Engineer: A phenylalanine on a helix, ringed by binder side chains, marks this site on a nucleotidyltransferase family protein from Enterococcus innesii. The binder is a nanobody, numbered sequentially rather than by an antibody scheme.

The target sequence, possibly a single domain, is MMYTLTEIKQIVLPIAKKYGVAEMYLFGSYARGEADEQSDLDFAVKEDASGYLIDHYFSFVEELETAFQKEIDLIFLDSVNESATRFANRFAPRFEKDKVKVA

The starting nanobody is QVQLVESGGGLVQPGGSLRLSCAASRSLDDFITMGWYRQAPGKERESVASHLPGNMAIYADSVKGRFTISRDNAKNTVYLQMNSLKPEDTAVYYCTTKDLLEDGRSWGQGTQVTVSS

Structure prediction before any mutation:
């Protein structure tokens, strides 16, 4: 199953609001326009002040996986940005180049 | 391609502890997420714990306070420390990773954990 950016935005907006997501970005192959039928969906989020998202992380991921019928990978953008690791140094340039705001 | 090898499973009495290991064939900095899933006979696979960027750990409600996910970058290994084990924790435990550059997740072969008197 493949999705357009418009379809991704329409699906994620109500779910993101339900879970207290302040900002949501697509990255990876979908954001680069390189996705195929087997591609998963990669999201980075900023949570709102409620703290609801982190307490319901697996529920949020499961709801997204059900809606898209695809594997979902989801990370917290603020936590990555505070990191001084080799991962963060490799991730940040790619993310900034590729990111697409979806919520 | 990444190879993931789980170990540390076994038979343990209720209240006991086990530490699962997941050795990766590459640097853990290559992965967006790493996690543990489990599947009991006749049940669907479920998330147990995930290690997210920024050294964040997320747990299923059923294991919070009892299980701890961690990593050792020098050994390319992810751990799941399981304390206060209960019979309902009996399952095959799978390690999984998502590569920064590749689509799809990688999965290990699984390691059996049996909690029984």

Analyst: That is the target's F58, which lies against binder CDR2 and framework. CDR1 and CDR3 meet the target's F87 and R90, and CDR3 also reaches its acidic D40, D42 and D73. Every structure and outcome here is a model's prediction, with no lab measurement behind it. Each round is compared with the baseline, the best design so far.

Engineer: Binder F31, in CDR1, only grazes the target's F87. Could you help me understand how F31M affects recognition?

Analyst: Predicted recognition improves, and F31M joins the baseline. Methionine also just grazes F87, so local contacts don't explain the gain. Elsewhere, binder W107 gains a hydrogen bond to target E71.

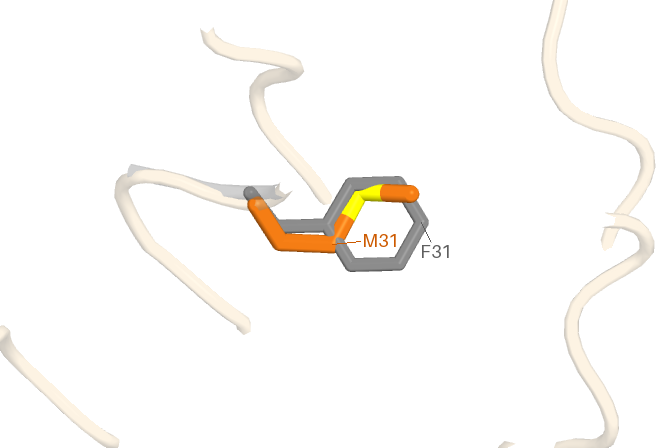
Binder F31M, with no target residue near enough to draw; close-ups show old side chains in gray, new ones in orange and target residues in blue. Here and below, any dashes link polar atoms that lie close in one sampled model; the text follows the consensus of the predictions, so the two can differ.

Engineer: In CDR2, L52 rests on the target's Y57 and F76. In CDR3, the G104 backbone hydrogen-bonds to target D40. Is L52Y with G104A an upgrade?

Analyst: No, a large predicted downgrade. Tyrosine hydrogen-bonds to the target's Y57 and L74 backbone but leaves F76, while alanine makes no lasting contact. Either loss could be responsible.

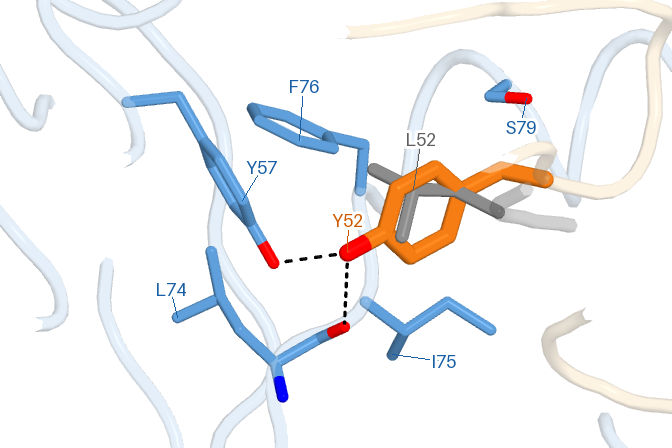
Binder L52Y near target Y57, L74, I75 and F76.

Engineer: Also in CDR2, M56 touches target I54 and F76, and I58 touches target I54, Y57 and F58. Is M56Q with I58L better, worse or the same?

Analyst: Worse, as modelled. Leucine keeps isoleucine's partners, but glutamine retains only F76. A polar amide may suit this greasy patch poorly, though leucine's different branching could also matter.

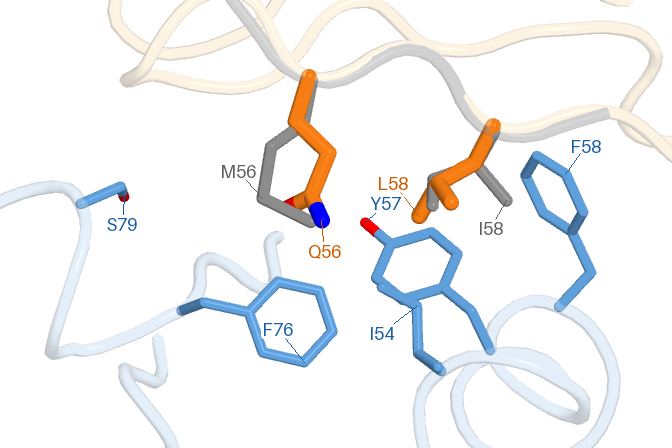
Binder M56Q and I58L near target I54, Y57, F58 and F76.

Engineer: CDR3's D103 hydrogen-bonds to target S29 and S39, close to the like charges of target D36 and D40. Can I order D103N with L52A, at the leucine on Y57 and F76, without losing binding?

Analyst: No, predicted binding drops sharply. Alanine loses hold of the target, and asparagine merely brushes the serines. Removing the charge repulsion apparently cannot repay the lost packing and hydrogen bonds.

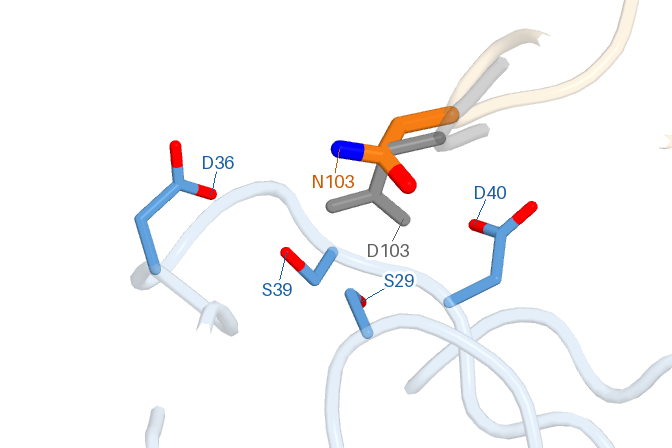
Binder D103N near target S29, D36, S39 and D40.

Engineer: CDR2's Y59 hardly reaches target F58. What does Y59I do to recognition when paired with L52Y, again replacing the leucine on Y57 and F76?

Analyst: Recognition suffers badly in the prediction. I59 stays marginal, and Y52 again bonds to target Y57 while giving up F76. That shared loss casts suspicion on the tyrosine, although it never appears alone.

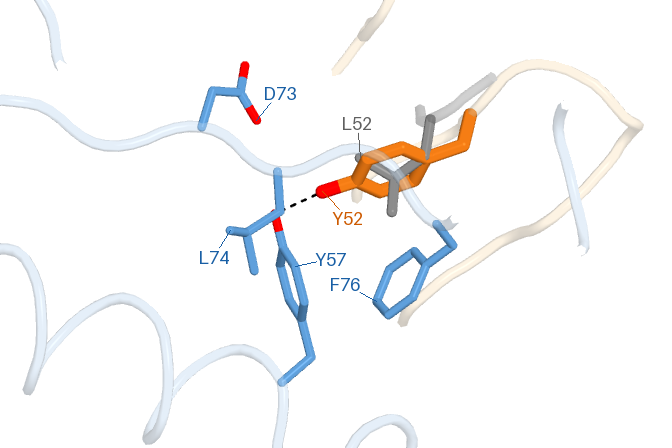
Binder L52Y near target Y57, D73, L74 and F76.

Engineer: At those same binder positions, is L52I with Y59K an upgrade?

Analyst: No, a predicted downgrade, though a smaller one. Isoleucine keeps target Y57 and F76, which may limit the damage, and lysine hardly reaches F58. The contacts don't reveal which substitution costs more.

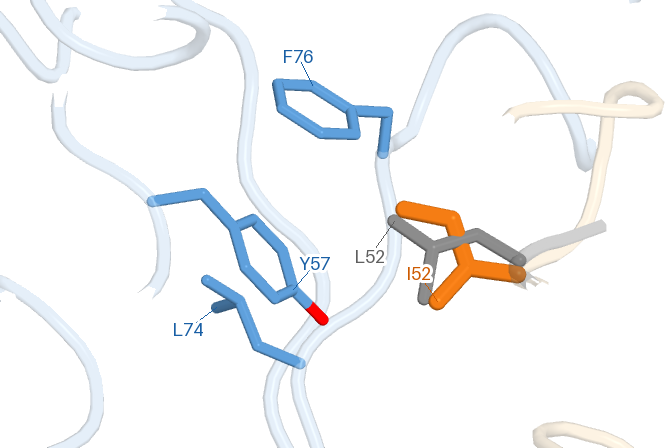
Binder L52I near target Y57, L74 and F76.

Engineer: How does D103L alone compare, replacing the binder aspartate that bonds to target S29 and S39?

Analyst: It is predicted to be worse. Leucine settles against target F27 and cannot make the serine hydrogen bonds. Those bonds may be worth more than escaping the neighbouring negative charges.

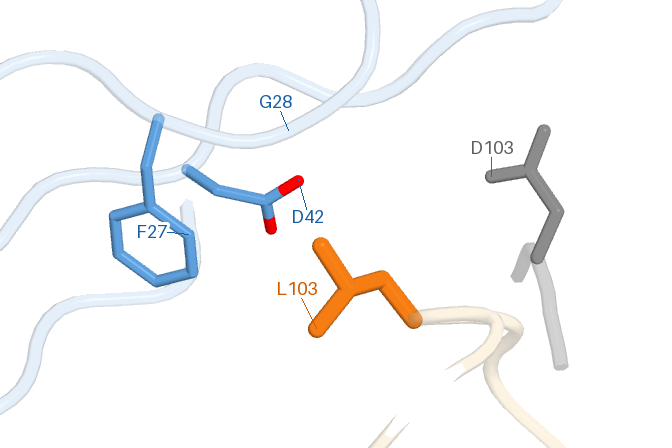
Binder D103L near target F27, G28 and D42, with the old binder laid onto the new pose.

Engineer: CDR1's D30 forms a salt bridge with target R90, and CDR3's K98 with target D40 and D42. Can I safely order D30N with K98R?

Analyst: Yes, binding is expected to hold steady, so the baseline stays. Asparagine hydrogen-bonds to R90, while arginine keeps the acidic partners and adds a salt bridge to target D73. Both may be tolerated, or their effects may cancel.

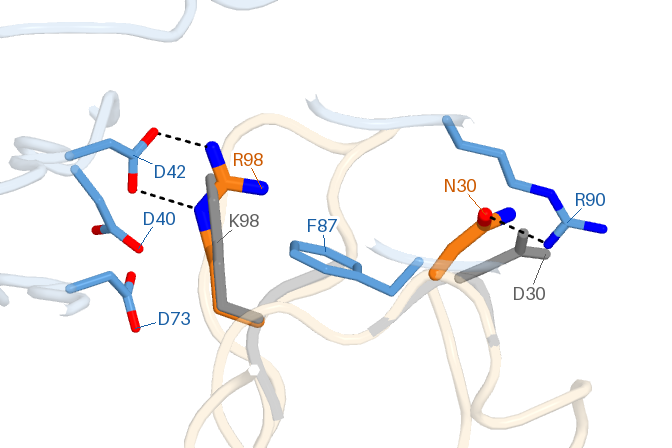
Binder D30N and K98R near target D40, D42, D73, F87 and R90.

Engineer: How does L52R by itself affect recognition, given the leucine's place on target Y57 and F76?

Analyst: Predicted recognition suffers greatly. Arginine hydrogen-bonds to Y57 and pairs with target D73, but abandons F76. Here position 52 is isolated, and new polar bonds seem a poor trade for a snug hydrophobic fit.

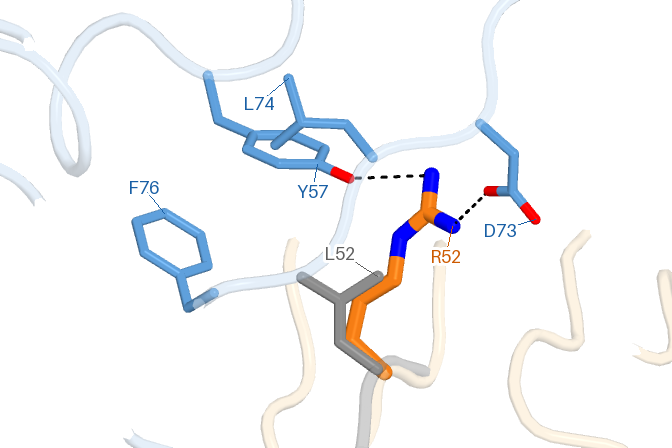
Binder L52R near target Y57, D73, L74 and F76.

Engineer: CDR3's L100 lies against target F87, R90, F91 and R94, and G104 has its backbone bond to target D40. Is L100F with G104R an upgrade?

Analyst: Yes, a predicted upgrade, and both enter the baseline. Phenylalanine keeps the same partners, perhaps covering the aromatic surface more fully. Arginine leans on target Q38, and binder D103 now makes a backbone bond to D40. This round cannot divide the credit.

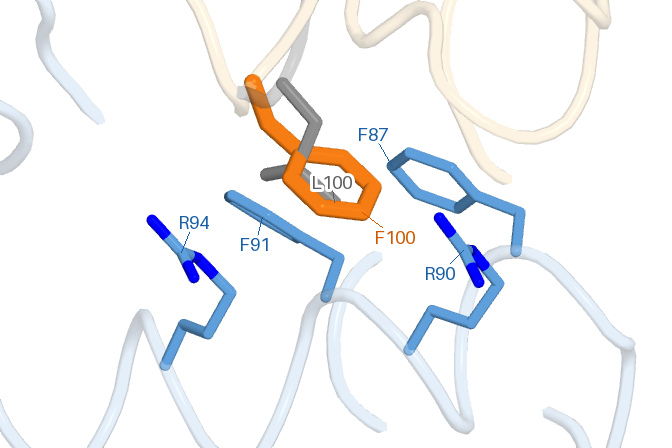
Binder L100F near target F87, R90, F91 and R94.

Engineer: Next door, binder L101 only skims target R90 and R94. Is L101I better, worse or the same?

Analyst: About the same in the model, so it isn't kept. Isoleucine skims the same arginines, and branching probably matters little at such a loose contact.

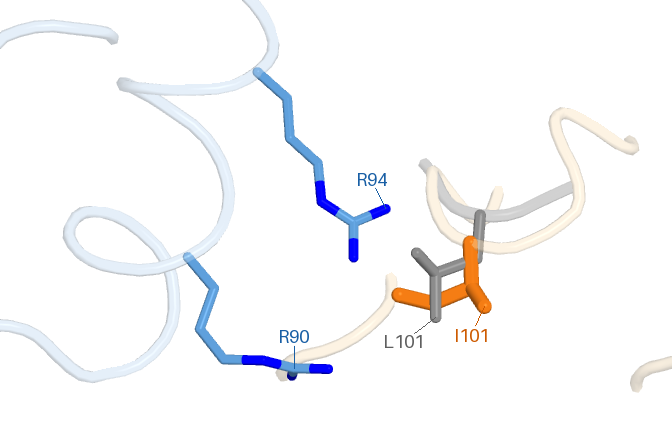
Binder L101I near target R90 and R94.

Engineer: CDR2's P53 touches target I75 and F87, and its backbone bonds to target S79. Can I order P53L with D103T, replacing the partner of target S29 and S39, without losing binding?

Analyst: Yes, predicted binding holds steady, and the baseline is unchanged. Leucine adds packing on target S79 and V80. Threonine keeps the backbone bond to D40 but loses the serine hydrogen bonds, so a gain may be offsetting a loss.

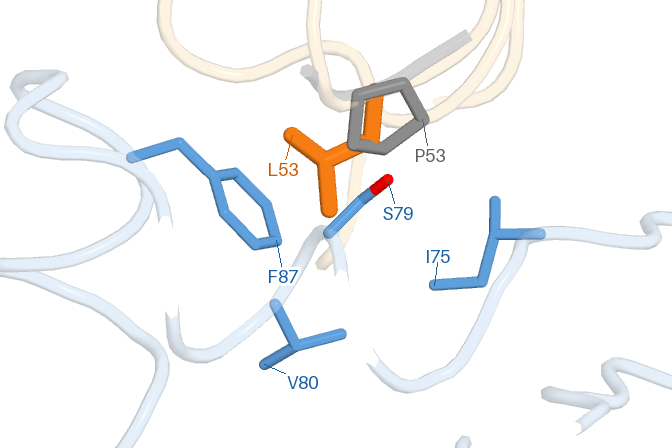
Binder P53L near target I75, S79, V80 and F87.

Engineer: Binder M56 now touches only target F76. What happens to recognition with M56I plus P53L, at the proline on I75 and F87?

Analyst: Recognition is predicted to improve, and both are carried forward. Isoleucine stays on F76, leucine again reaches V80, and D103 keeps its serine bonds. Fuller hydrophobic packing at 53 is a plausible cause, but neither substitution is tested alone.

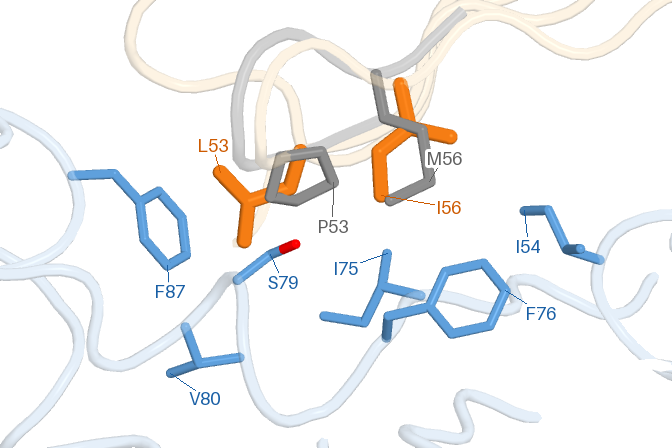
Binder P53L and M56I near target I54, I75, F76, S79, V80 and F87.

Engineer: Binder F100 now sits among target F27, F87, F91, R94 and F95. Is reverting it with F100L an upgrade?

Analyst: No, a predicted downgrade. Leucine holds only F87 and F91. This isolates position 100 and suggests that a broad ring is needed to span the aromatic cluster.

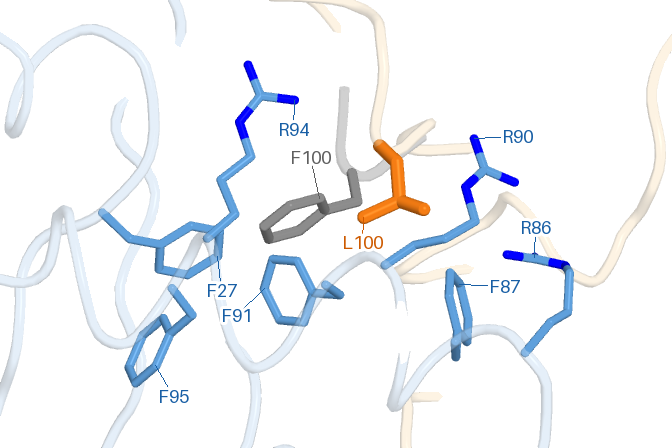
Binder F100L near target F27, F87, F91, R94 and F95.

Engineer: In that same cluster, is F100Y better, worse or the same?

Analyst: The same, by prediction, so phenylalanine stays. Tyrosine packs against target F27, F87 and F91 and hydrogen-bonds to the F95 backbone. The ring seems to be what counts, with the hydroxyl bringing no net benefit.

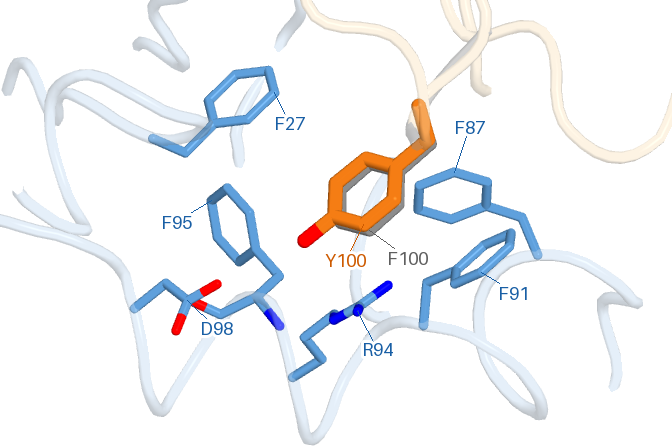
Binder F100Y near target F27, F87, F91 and F95.

Engineer: Binder I58 covers target I54, Y57 and F58, while R104 hydrogen-bonds to target Q38. Can I order I58T with R104S without worry?

Analyst: No, predicted binding falls steeply. Threonine keeps only Y57, and serine loses Q38 and scarcely meets target D40. Both smaller side chains give up contact, so either may be at fault.

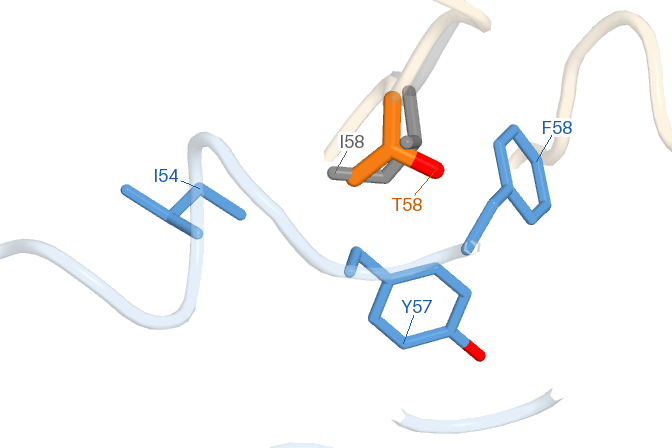
Binder I58T near target I54, Y57 and F58.

Engineer: How is recognition affected by I56S, at the binder residue on target F76, together with I58W, at the one on I54, Y57 and F58?

Analyst: It suffers severely in the model. Serine loses its footing on the target. Tryptophan keeps the old partners, reaches F76 and bonds to the target's I54 backbone. Its bulk may disturb the fit, or the loss at 56 may dominate.

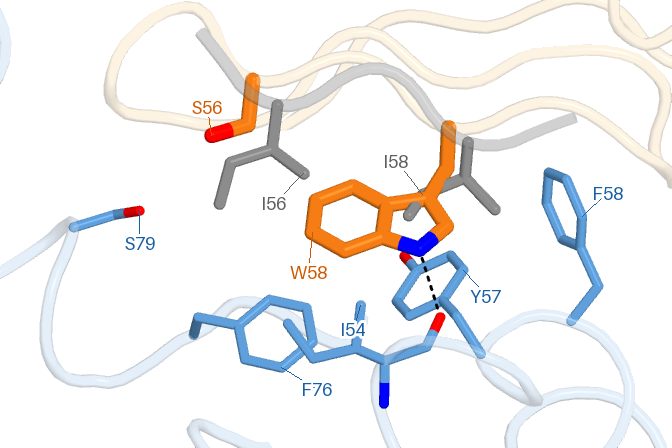
Binder I56S and I58W near target I54, Y57, F58, F76 and S79.

Engineer: Binder L53 nestles against target I75, S79, V80 and F87, with a backbone bond to S79. Is L53F an upgrade?

Analyst: No, the prediction is a downgrade. The ring also reaches target F91, but the S79 bond disappears, and binder I32 and F100 lose target I75 and F27 respectively. Phenylalanine probably overfills the space.

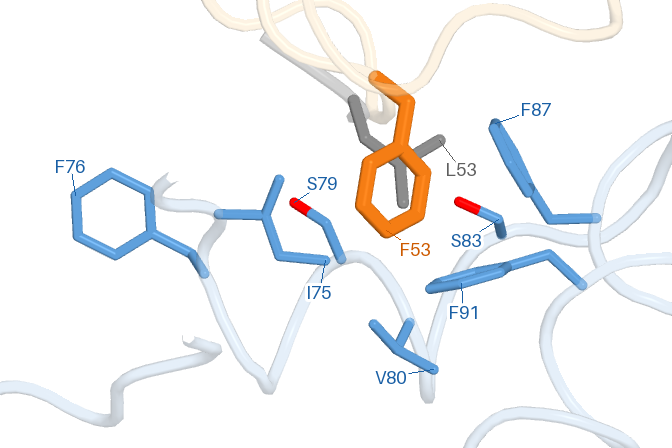
Binder L53F near target I75, S79, V80, F87 and F91.

Engineer: CDR2's G54 barely meets target S79 and E82, and Y59 barely meets target F58. Is G54N with Y59D better, worse or the same?

Analyst: Far worse, as computed. Asparagine touches S79 and hydrogen-bonds to E82, while aspartate stays peripheral, so these contacts don't explain the drop. The loop may need glycine's flexibility, or Y59 may support the nanobody's own fold.

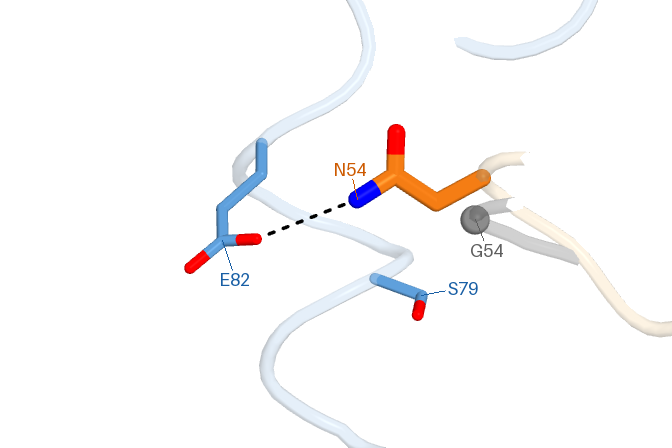
Binder G54N near target S79 and E82.

Engineer: Which design comes out best?

Analyst: The one carrying F31M, P53L, M56I, L100F and G104R. It is predicted to bind far better than the start, with a confidently modelled interface.

Its sequence is QVQLVESGGGLVQPGGSLRLSCAASRSLDDMITMGWYRQAPGKERESVASHLLGNIAIYADSVKGRFTISRDNAKNTVYLQMNSLKPEDTAVYYCTTKDFLEDRRSWGQGTQVTVSS

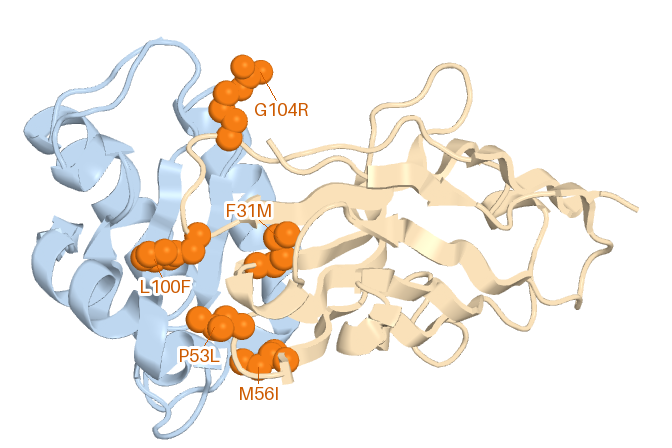
The final complex, with the target pale blue, the binder pale orange and the changed side chains as orange spheres.

Engineer: What does this target want from a binder?

Analyst: The predictions favor well-fitted hydrophobic side chains in two regions. Over the target's I54, Y57, F58 and F76, they favor leucine at binder position 52 and isoleucine at 56 and 58, though the evidence for the isoleucines comes from paired substitutions. Around the target's F87, they favor leucine at 53, reaching I75 and V80, and phenylalanine or tyrosine at 100, reaching F27 and F91.

Polar contacts complete the modelled interface. Binder D29 and D30 face target R86 and R90, positive side chains at binder 98 and 105 meet the acidic patch around target D73, and binder R104 meets target Q38. Binder D103 appears worth keeping for its bonds to target S29 and S39, despite the acids nearby.

The predictions disfavor arginine at binder 52, phenylalanine at 53, and leucine at 100 or 103. With less certainty, they also argue against other replacements at 52, polar residues at 56 or 58, tryptophan at 58, and disturbing G54 or Y59. Above all, they discourage trading close hydrophobic packing for an extra hydrogen bond or salt bridge.